# A nanobody against a DUF1844 domain-containing protein from Myxococcia

Target sequence: MKTEDKTNSNDSFPADEIPGINFSAFIFSLSHTANMQLEEAQNGGESGKAQLILAKQTIEILEMLKEKTQGNLERDEEKMLASLLFDLRMRFVEAKKKCI

Starting nanobody, numbered sequentially along the chain like the target: QVQLVESGGGLVQAGGSLRLSCAASGYTSSISAMGWFRQAPGKEREGVAAMSSSDGSTLYADSVKGRFTISRDKGKNTVYLQMDSLKPEDTATYYCAARIKISRGLYSWHWGQGTQVTVSS

In silico complex, binder last:
């Protein structure tokens, strides 16, 4: 299945073959982005400081989403968002320590 | 394959103190942090406190800063939560949690079964 030439050589975008996004997948994707930025931040230097800033911004986006969705999330979504934010904040503390 | 065993919950009057403990066993080499989450009835689960396994860095929720202290048994996978100046709003089920590194940039938290803390006025 994964070697179908039609998919890679096709002139049209096969939109109905792309899995739909949901809130959990969205916040997971943001958290993964922040985690990668925090890992790069630990390399230090000007590049590391830039990654730390980007990670802070991504964390702030997730914080805003938590506030804007208050009372409107499914139980599993709430648990996931809360744990992702707490983890990211902890990782920010760790990365900032190594960046300075 | 990590097991978390909590203890120390109970009933306490406002202004009082409690100490929670949590021991991790099993495949603990992938634990990068340990900490505590809590959930009150009708409320969202929230992170309370965590400590990095590597350098001992800590994080506290703003609502518990200055009142709660996370600590660990040296060289061990046991963490404690000292809860002082308890308030009725601290009433919740408290879950021990371990952060597991799965791969580069990928982490997840695993929880224990929880222990009840009830603060009466």
């Amino acid at each position: 299945m994964k070697t179908e030439d039609k998919t890679n050589s096709n002139d049209s975008f096969p939109a109905d073959e792309i899995p739909g996004i949901n809130f959990s997948a969205f916040i997971f994707s943001l958290s993964h982005t922040a985690n990668m930025q925090l890992e790069e931040a630990q390399n230090g230097g000007e590049s590391g400081k830039a990654q730390l800033i980007l990670a802070k911004q991504t964390i702030e986006i997730l914080e805003m989403l938590k506030e804007k969705t208050q009372g409107n999330l499914e139980r599993d979504e709430e648990k996931m968002l809360a744990s992702l934010l707490f983890d990211l904040r902890m990782r920010f503390v760790e990365a900032k320590k190594k960046c300075i | 394959q990590v097991q978390l065993v909590e203890s120390g919950g109970g009933l306490v009057q406002a202004g009082g103190s409690l100490r929670l403990s949590c021991a991790a066993s099993g495949y603990t080499s992938s634990i990068s942090a340990m900490g505590w989450f809590r959930q009150a009835p009708g409320k969202e689960r929230e992170g309370v406190a965590a400590m990095s396994s590597s350098d001992g860095s800590t994080l506290y929720a703003d609502s518990v800063k200055g009142r709660f202290t996370i600590s660990r048994d040296k060289g061990k996978n046991t963490v404690y939560l000292q809860m002082d100046s308890l308030k009725p709003e601290d009433t919740a089920t408290y879950y021990c949690a371990a952060r597991i590194k799965i791969s580069r940039g990928l982490y997840s938290w695993h929880w224990g079964q929880g222990t009840q803390v009830t603060v009466s006025s």

All structures and outcomes here were computed by structure prediction, and none was measured.

## CDR3 and the target's acidic residues

The first variant, W109H in the nanobody's CDR3, was predicted to be harmless, with no clear gain. Tryptophan had rested against the target's D87 and hydrogen-bonded to it. Histidine kept the packing without the bond, while the binder's Y107 gained a hydrogen bond to target R91, which may have compensated. The starting sequence remained the working design.

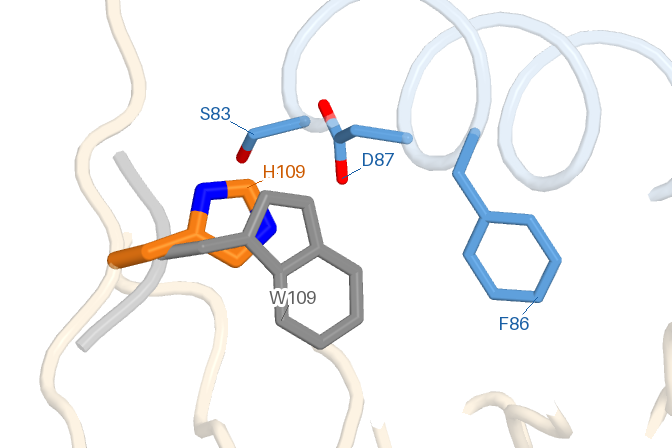
W109H beside target S83, F86 and D87, with the old side chain in gray, the new one in orange and target residues in blue. Each close-up shows one of several predicted models, with close polar atoms joined by dashes; the description keeps to bonds found in a majority of the models.

R104N with Y107V, both in CDR3, was expected to reduce affinity. The arginine had lain against target M36 and formed salt bridges with E39 and E40, whereas neutral asparagine found no lasting partner. The tyrosine had packed against target N35 and R91 and hydrogen-bonded to E39; short, nonpolar valine only grazed D87 and R91. The binder's K101 also lost its salt bridge to E39. Loosening the loop from this acidic patch probably caused the decline, and neither change was kept.

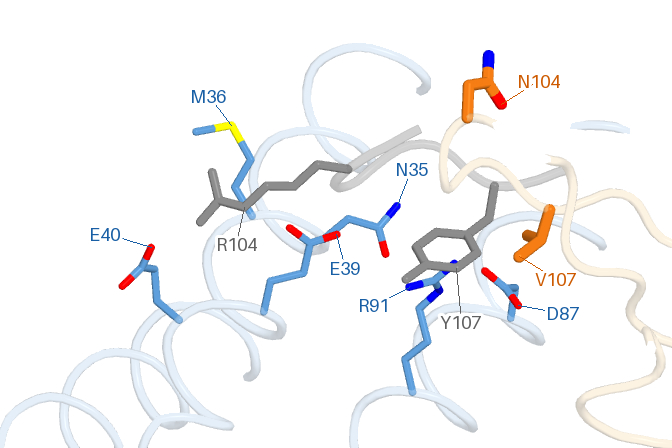
R104N and Y107V with target N35, M36, E39, E40, D87 and R91.

## The CDR loops around target F86, M90 and R91

Predicted affinity was far lower for S32G in CDR1 combined with L59R in CDR2. The serine had only brushed target E94, but the leucine had nestled against F86, R89 and M90. The variant could not be placed reliably on the target, so its new contacts were unknown. Arginine would plausibly suit this site poorly, bringing a positive charge to a largely hydrophobic patch beside R89.

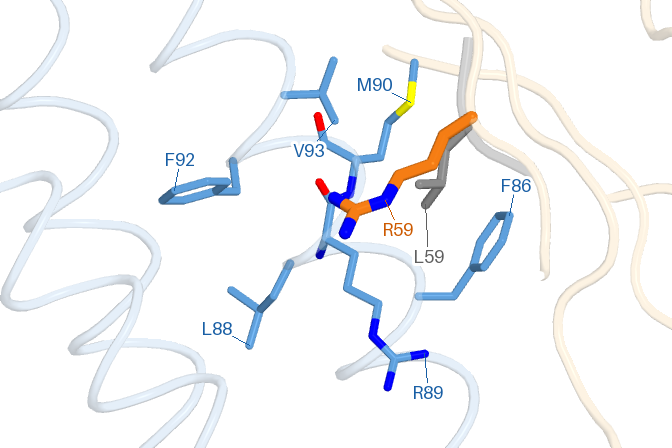
L59R near target F86, R89 and M90, with the variant laid onto the earlier design's pose.

A variant combining L59R with the CDR3 changes L106I and Y107R was expected to be a much weaker binder, again with an uncertain binding geometry. It altered the leucine on target F86, R89 and M90, the leucine on F28, and the tyrosine contacting N35, E39 and R91. Either new arginine might have been repelled by a target arginine, but the effects could not be separated.

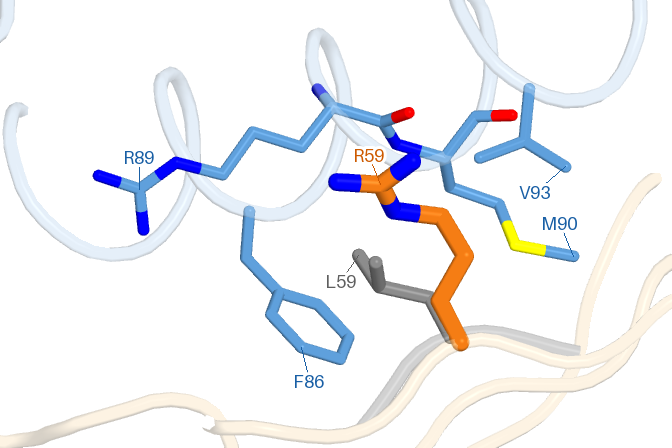
L59R among target F86, R89, M90 and V93, superimposed on the earlier design's pose.

S32P with R99Y was computed to be strongly unfavorable. R99, in CDR3, had packed against target D87 and R91 and formed salt bridges with D87 and E94, despite the nearby positive charge of R91. Tyrosine cannot supply that charge pairing, and proline may have distorted CDR1. With no dependable model of the complex, both explanations remained tentative. The working design was still the starting sequence.

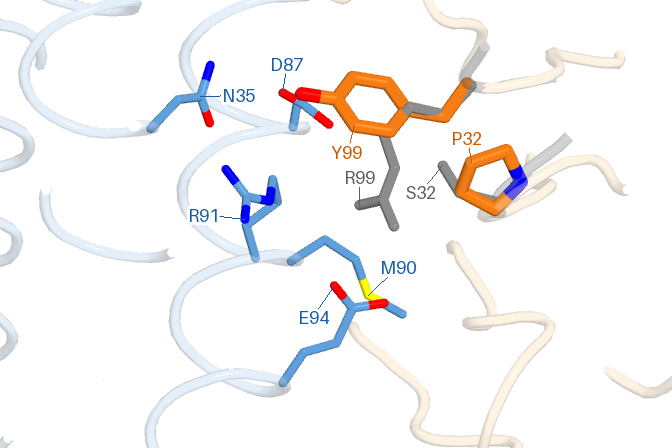
R99Y and S32P overlaid on the earlier design's pose, with target N35, D87, M90, R91 and E94.

## Contacts along the target helices, from F28 to M90

Together, A50W in CDR2 and G105S and W109H in CDR3 were expected to enhance affinity. A50 had touched only target F86, whereas tryptophan's broad ring covered F86, D87 and M90 and hydrogen-bonded to D87. S105 kept glycine's backbone bond to target E39, added a side-chain bond to it, and packed against N35 and M36. H109 now lay against target S83, L84 and D87, hydrogen-bonding to S83 and D87.

Elsewhere, the binder's R45, L106 and W111 gained contacts with target E78, H32 and K79, respectively, while its R99 and K101 lost salt bridges to E94 and E39. The broader fit apparently outweighed those losses, though this variant could not show which change mattered most. It became the working design.

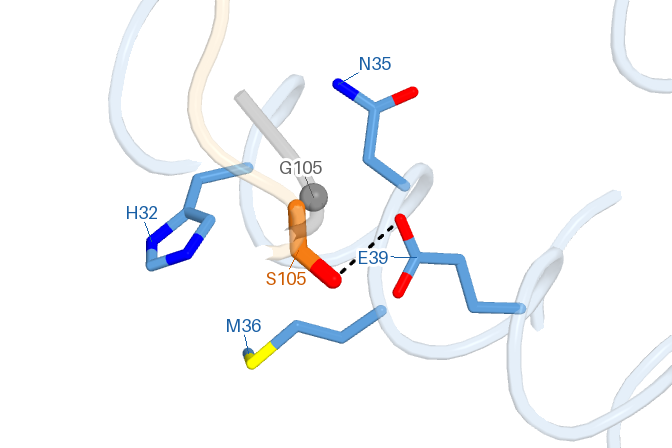
G105S with target H32, N35, M36 and E39.

S105A with L106Q gave a lower predicted affinity. Alanine still packed against target N35 and M36 and made backbone bonds to H32 and E39, but lacked the hydroxyl that had bonded to E39. The leucine had rested on the rings of target F28 and H32, while polar glutamine only skimmed H32. Either loss could explain the result, and the pair was discarded.

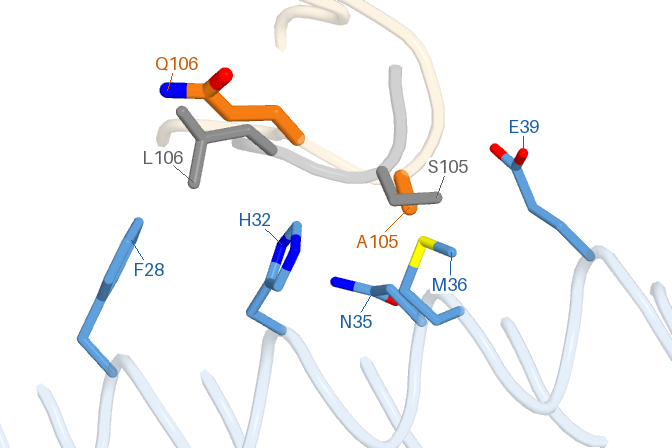
S105A and L106Q beside target F28, H32, N35, M36 and E39.

L59F alone was predicted to be very harmful. In place of leucine's fit against target F86, R89 and M90, it yielded no trustworthy arrangement of the complex. Phenylalanine is also hydrophobic, so the site seemed to require leucine's size or shape as well. L59 stayed.

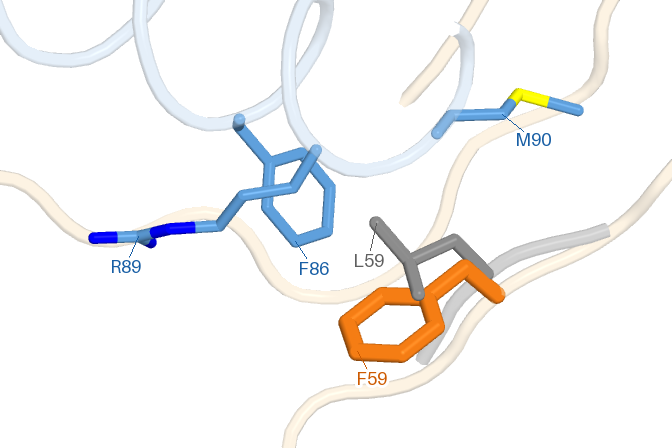
L59F laid onto the earlier design's pose, next to target F86, R89 and M90.

The variant carrying S52T in CDR2 and Y107K was expected to be a weaker binder. Threonine packed against target M90, which serine had scarcely reached. Lysine, however, gave up tyrosine's packing on target N35 and R91 and its hydrogen bonds to E39 and R91, and put a positive charge near R91. The binder's S105 and H109 also lost bonds to E39 and D87. A few new contacts elsewhere apparently did not compensate, and the working design was unchanged.

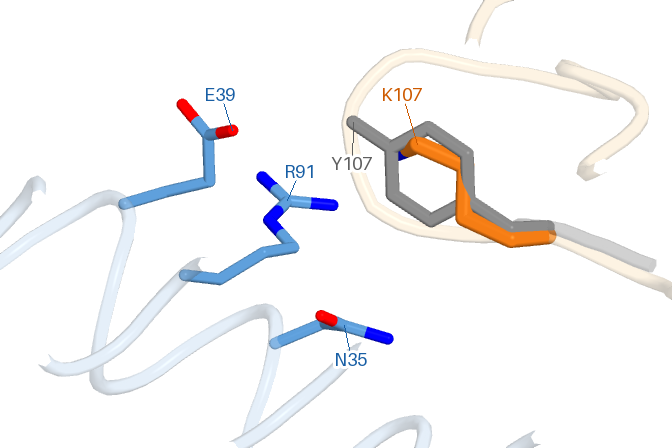
Y107K with target N35, E39 and R91.

L59D paired with L106Y was expected to reduce affinity sharply, and no reliable complex emerged. Aspartate would put a short, charged group where leucine had met target F86, R89 and M90. Tyrosine might have crowded target F28 and H32, although its share of the effect was unknown. Both leucines were retained.

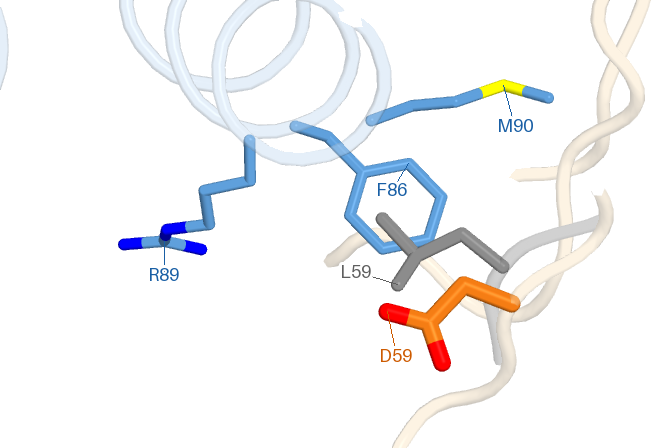
L59D superimposed on the earlier design's pose, with target F86, R89 and M90.

## The rim of the interface

D55E in CDR2 was computed to be favorable. The aspartate had sat near the like charge of target E94. Glutamate, one carbon longer, remained near that charge but packed against E94 and formed a salt bridge with target K98. The binder's S57 also gained packing and a hydrogen bond with E94, while H109 lost its bond to D87. Extra reach probably explained the benefit, since the charge was unchanged. E55 joined the working design.

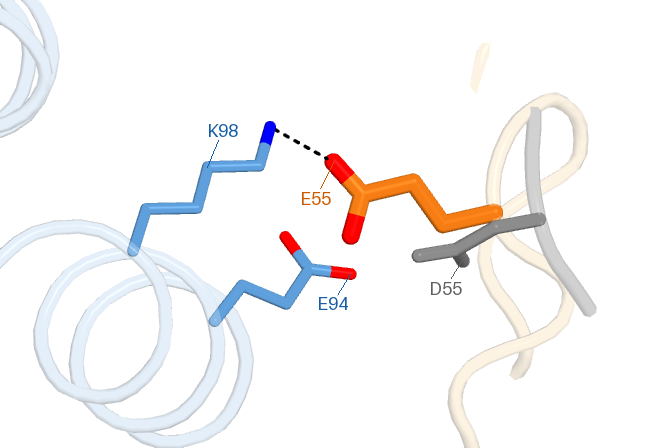
D55E beside target E94 and K98.

With R104L, predicted affinity was essentially unchanged. The arginine no longer held its original salt bridges and made only glancing contact with target H32 and E39, as did leucine. Its charge therefore seemed dispensable in this background. The working design kept R104.

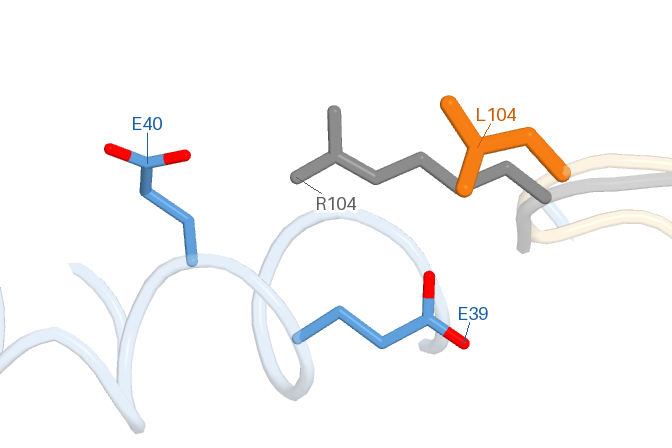
R104L near target E39 and E40.

S53L in CDR2 with S103G in CDR3 was predicted to be helpful. Neither position made sustained contact with the target before or after, so the contacts did not explain the gain. An effect on loop shape was possible. Both changes were carried forward.

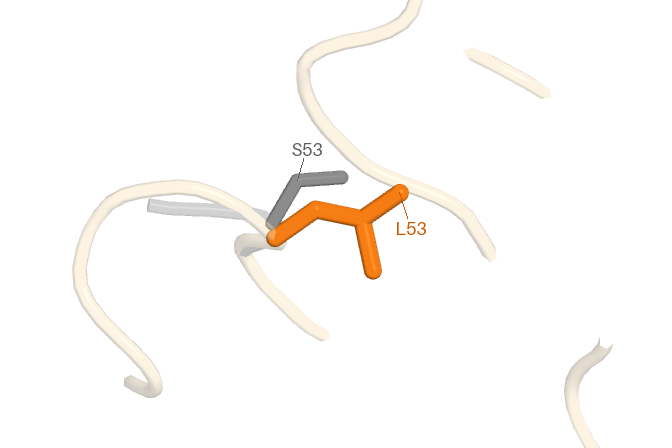
S53L, with no target residue close enough to be drawn.

## The CDR3 loop and the CDR2 face

Predicted affinity fell when S105P was combined with Y107W. Proline, which has neither a hydroxyl nor a backbone NH, lost serine's bond to target E39 and its packing on N35 and M36. Tryptophan lay against target F28 instead of tyrosine's partners N35, E39 and R91. The binder's L106 and H109 also lost packing on H32 and D87, suggesting that the loop had shifted. The pair was not adopted.

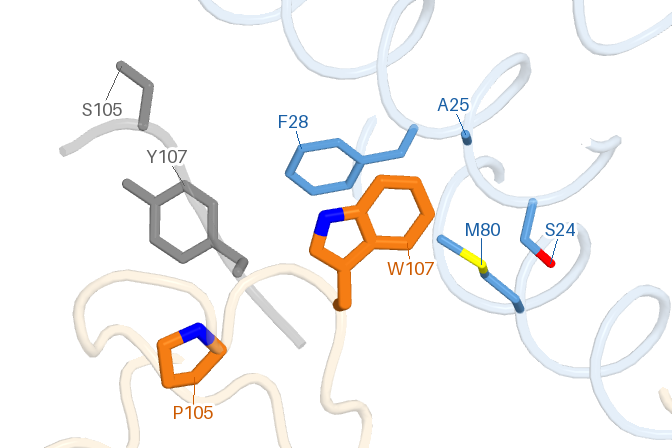
Y107W and S105P with target S24, A25, F28 and M80, the old binder laid onto the new pose.

W50A, a return to the starting residue, was expected to make a far weaker binder. Alanine touched only target F86, giving up the packing on D87 and M90 and the hydrogen bond to D87. The binder's S57 lost contacts with M90 and E94, and H109 lost its bond to S83. This single change isolated the value of W50, which appeared to fill space and steady its neighbors. The tryptophan stayed.

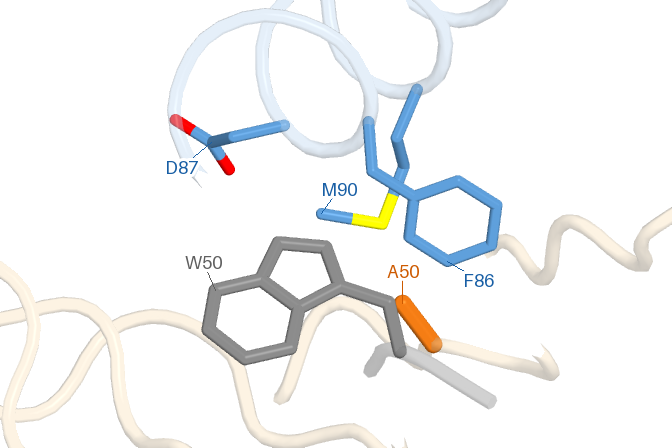
W50A with target F86, D87 and M90.

L59Q was computed to be highly unfavorable. Glutamine still met target F86 and M90 but no longer packed against R89, and the framework residue E44 drew away from target E78. Those differences seemed modest for so large an effect; placing a polar amide against hydrophobic side chains may have added to the cost. Leucine was kept.

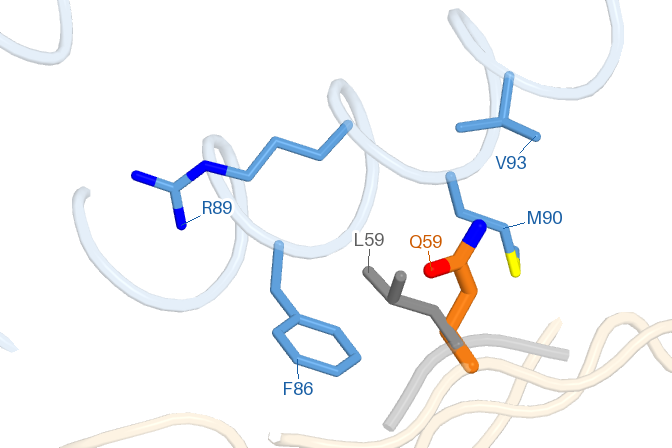
L59Q among target F86, R89, M90 and V93.

W50A together with R99A was expected to lower affinity greatly, and the binder could not be positioned with confidence. The changes removed the ring covering target F86, D87 and M90, along with arginine's packing and salt bridge to D87. Because W50A alone had been predicted to be so costly, the contribution of R99 remained unresolved. Neither change was retained.

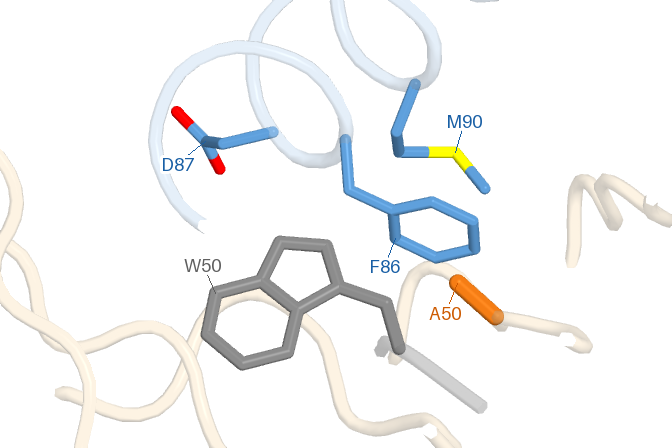
W50A beside target F86, D87 and M90.

The combination of S57P and L59Y in CDR2 with Y107T was predicted to be severely harmful, leaving the binding geometry uncertain. Proline could not reproduce serine's hydrogen bond to target E94, tyrosine resembled the poorly tolerated phenylalanine at binder position 59, and threonine was probably too short to span target E39 and R91. No single change could be blamed, and the working design stood.

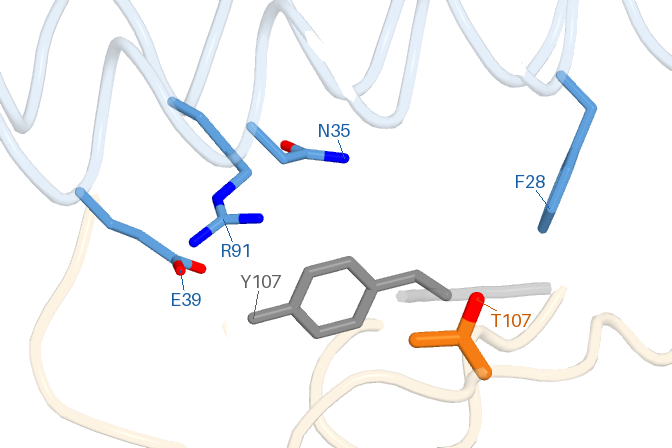
Y107T laid onto the earlier design's pose, with target F28, N35, E39 and R91.

## The whole interface

The best design carried A50W, S53L, D55E, S103G, G105S and W109H. Its interface was modelled with confidence, and its predicted affinity was far higher than that of the starting nanobody.

Final sequence: QVQLVESGGGLVQAGGSLRLSCAASGYTSSISAMGWFRQAPGKEREGVAWMSLSEGSTLYADSVKGRFTISRDKGKNTVYLQMDSLKPEDTATYYCAARIKIGRSLYSHHWGQGTQVTVSS

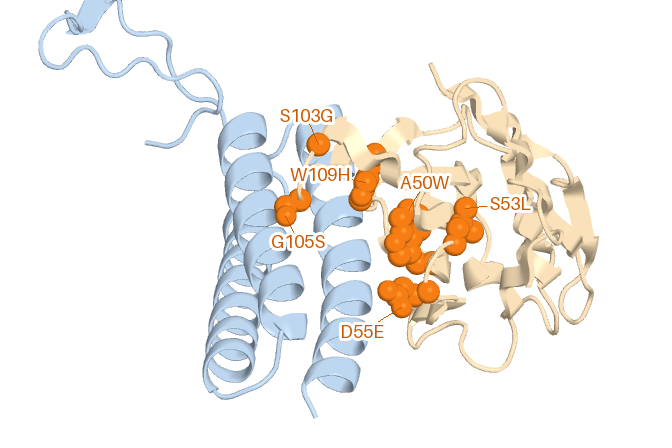
The final complex, with the target in pale blue, the binder in pale orange and side chains that differ from the start as orange spheres.

The predictions favored close packing on the target helix running from S83 to E94. The clearest requirements were tryptophan at binder position 50, covering F86 and M90 while bonding to D87, and leucine at 59, against F86, R89 and M90. The binder's F37, R99, H109 and W111 completed this face, and glutamate at 55 supplied the reach to pair with target K98.

In CDR3, the models favored a small hydroxyl-bearing residue at 105 for target E39, leucine at 106 for F28 and H32, and tyrosine at 107 linking N35, E39 and R91, although these were only tested in combinations. Binder position 104 tolerated leucine, and L53 with G103 was favored for reasons the contacts did not reveal. The predictions argued against shrinking W50 or putting aromatic, polar or charged residues at 59 and, less directly, against removing R99 or placing a positive charge at 107 beside target R91.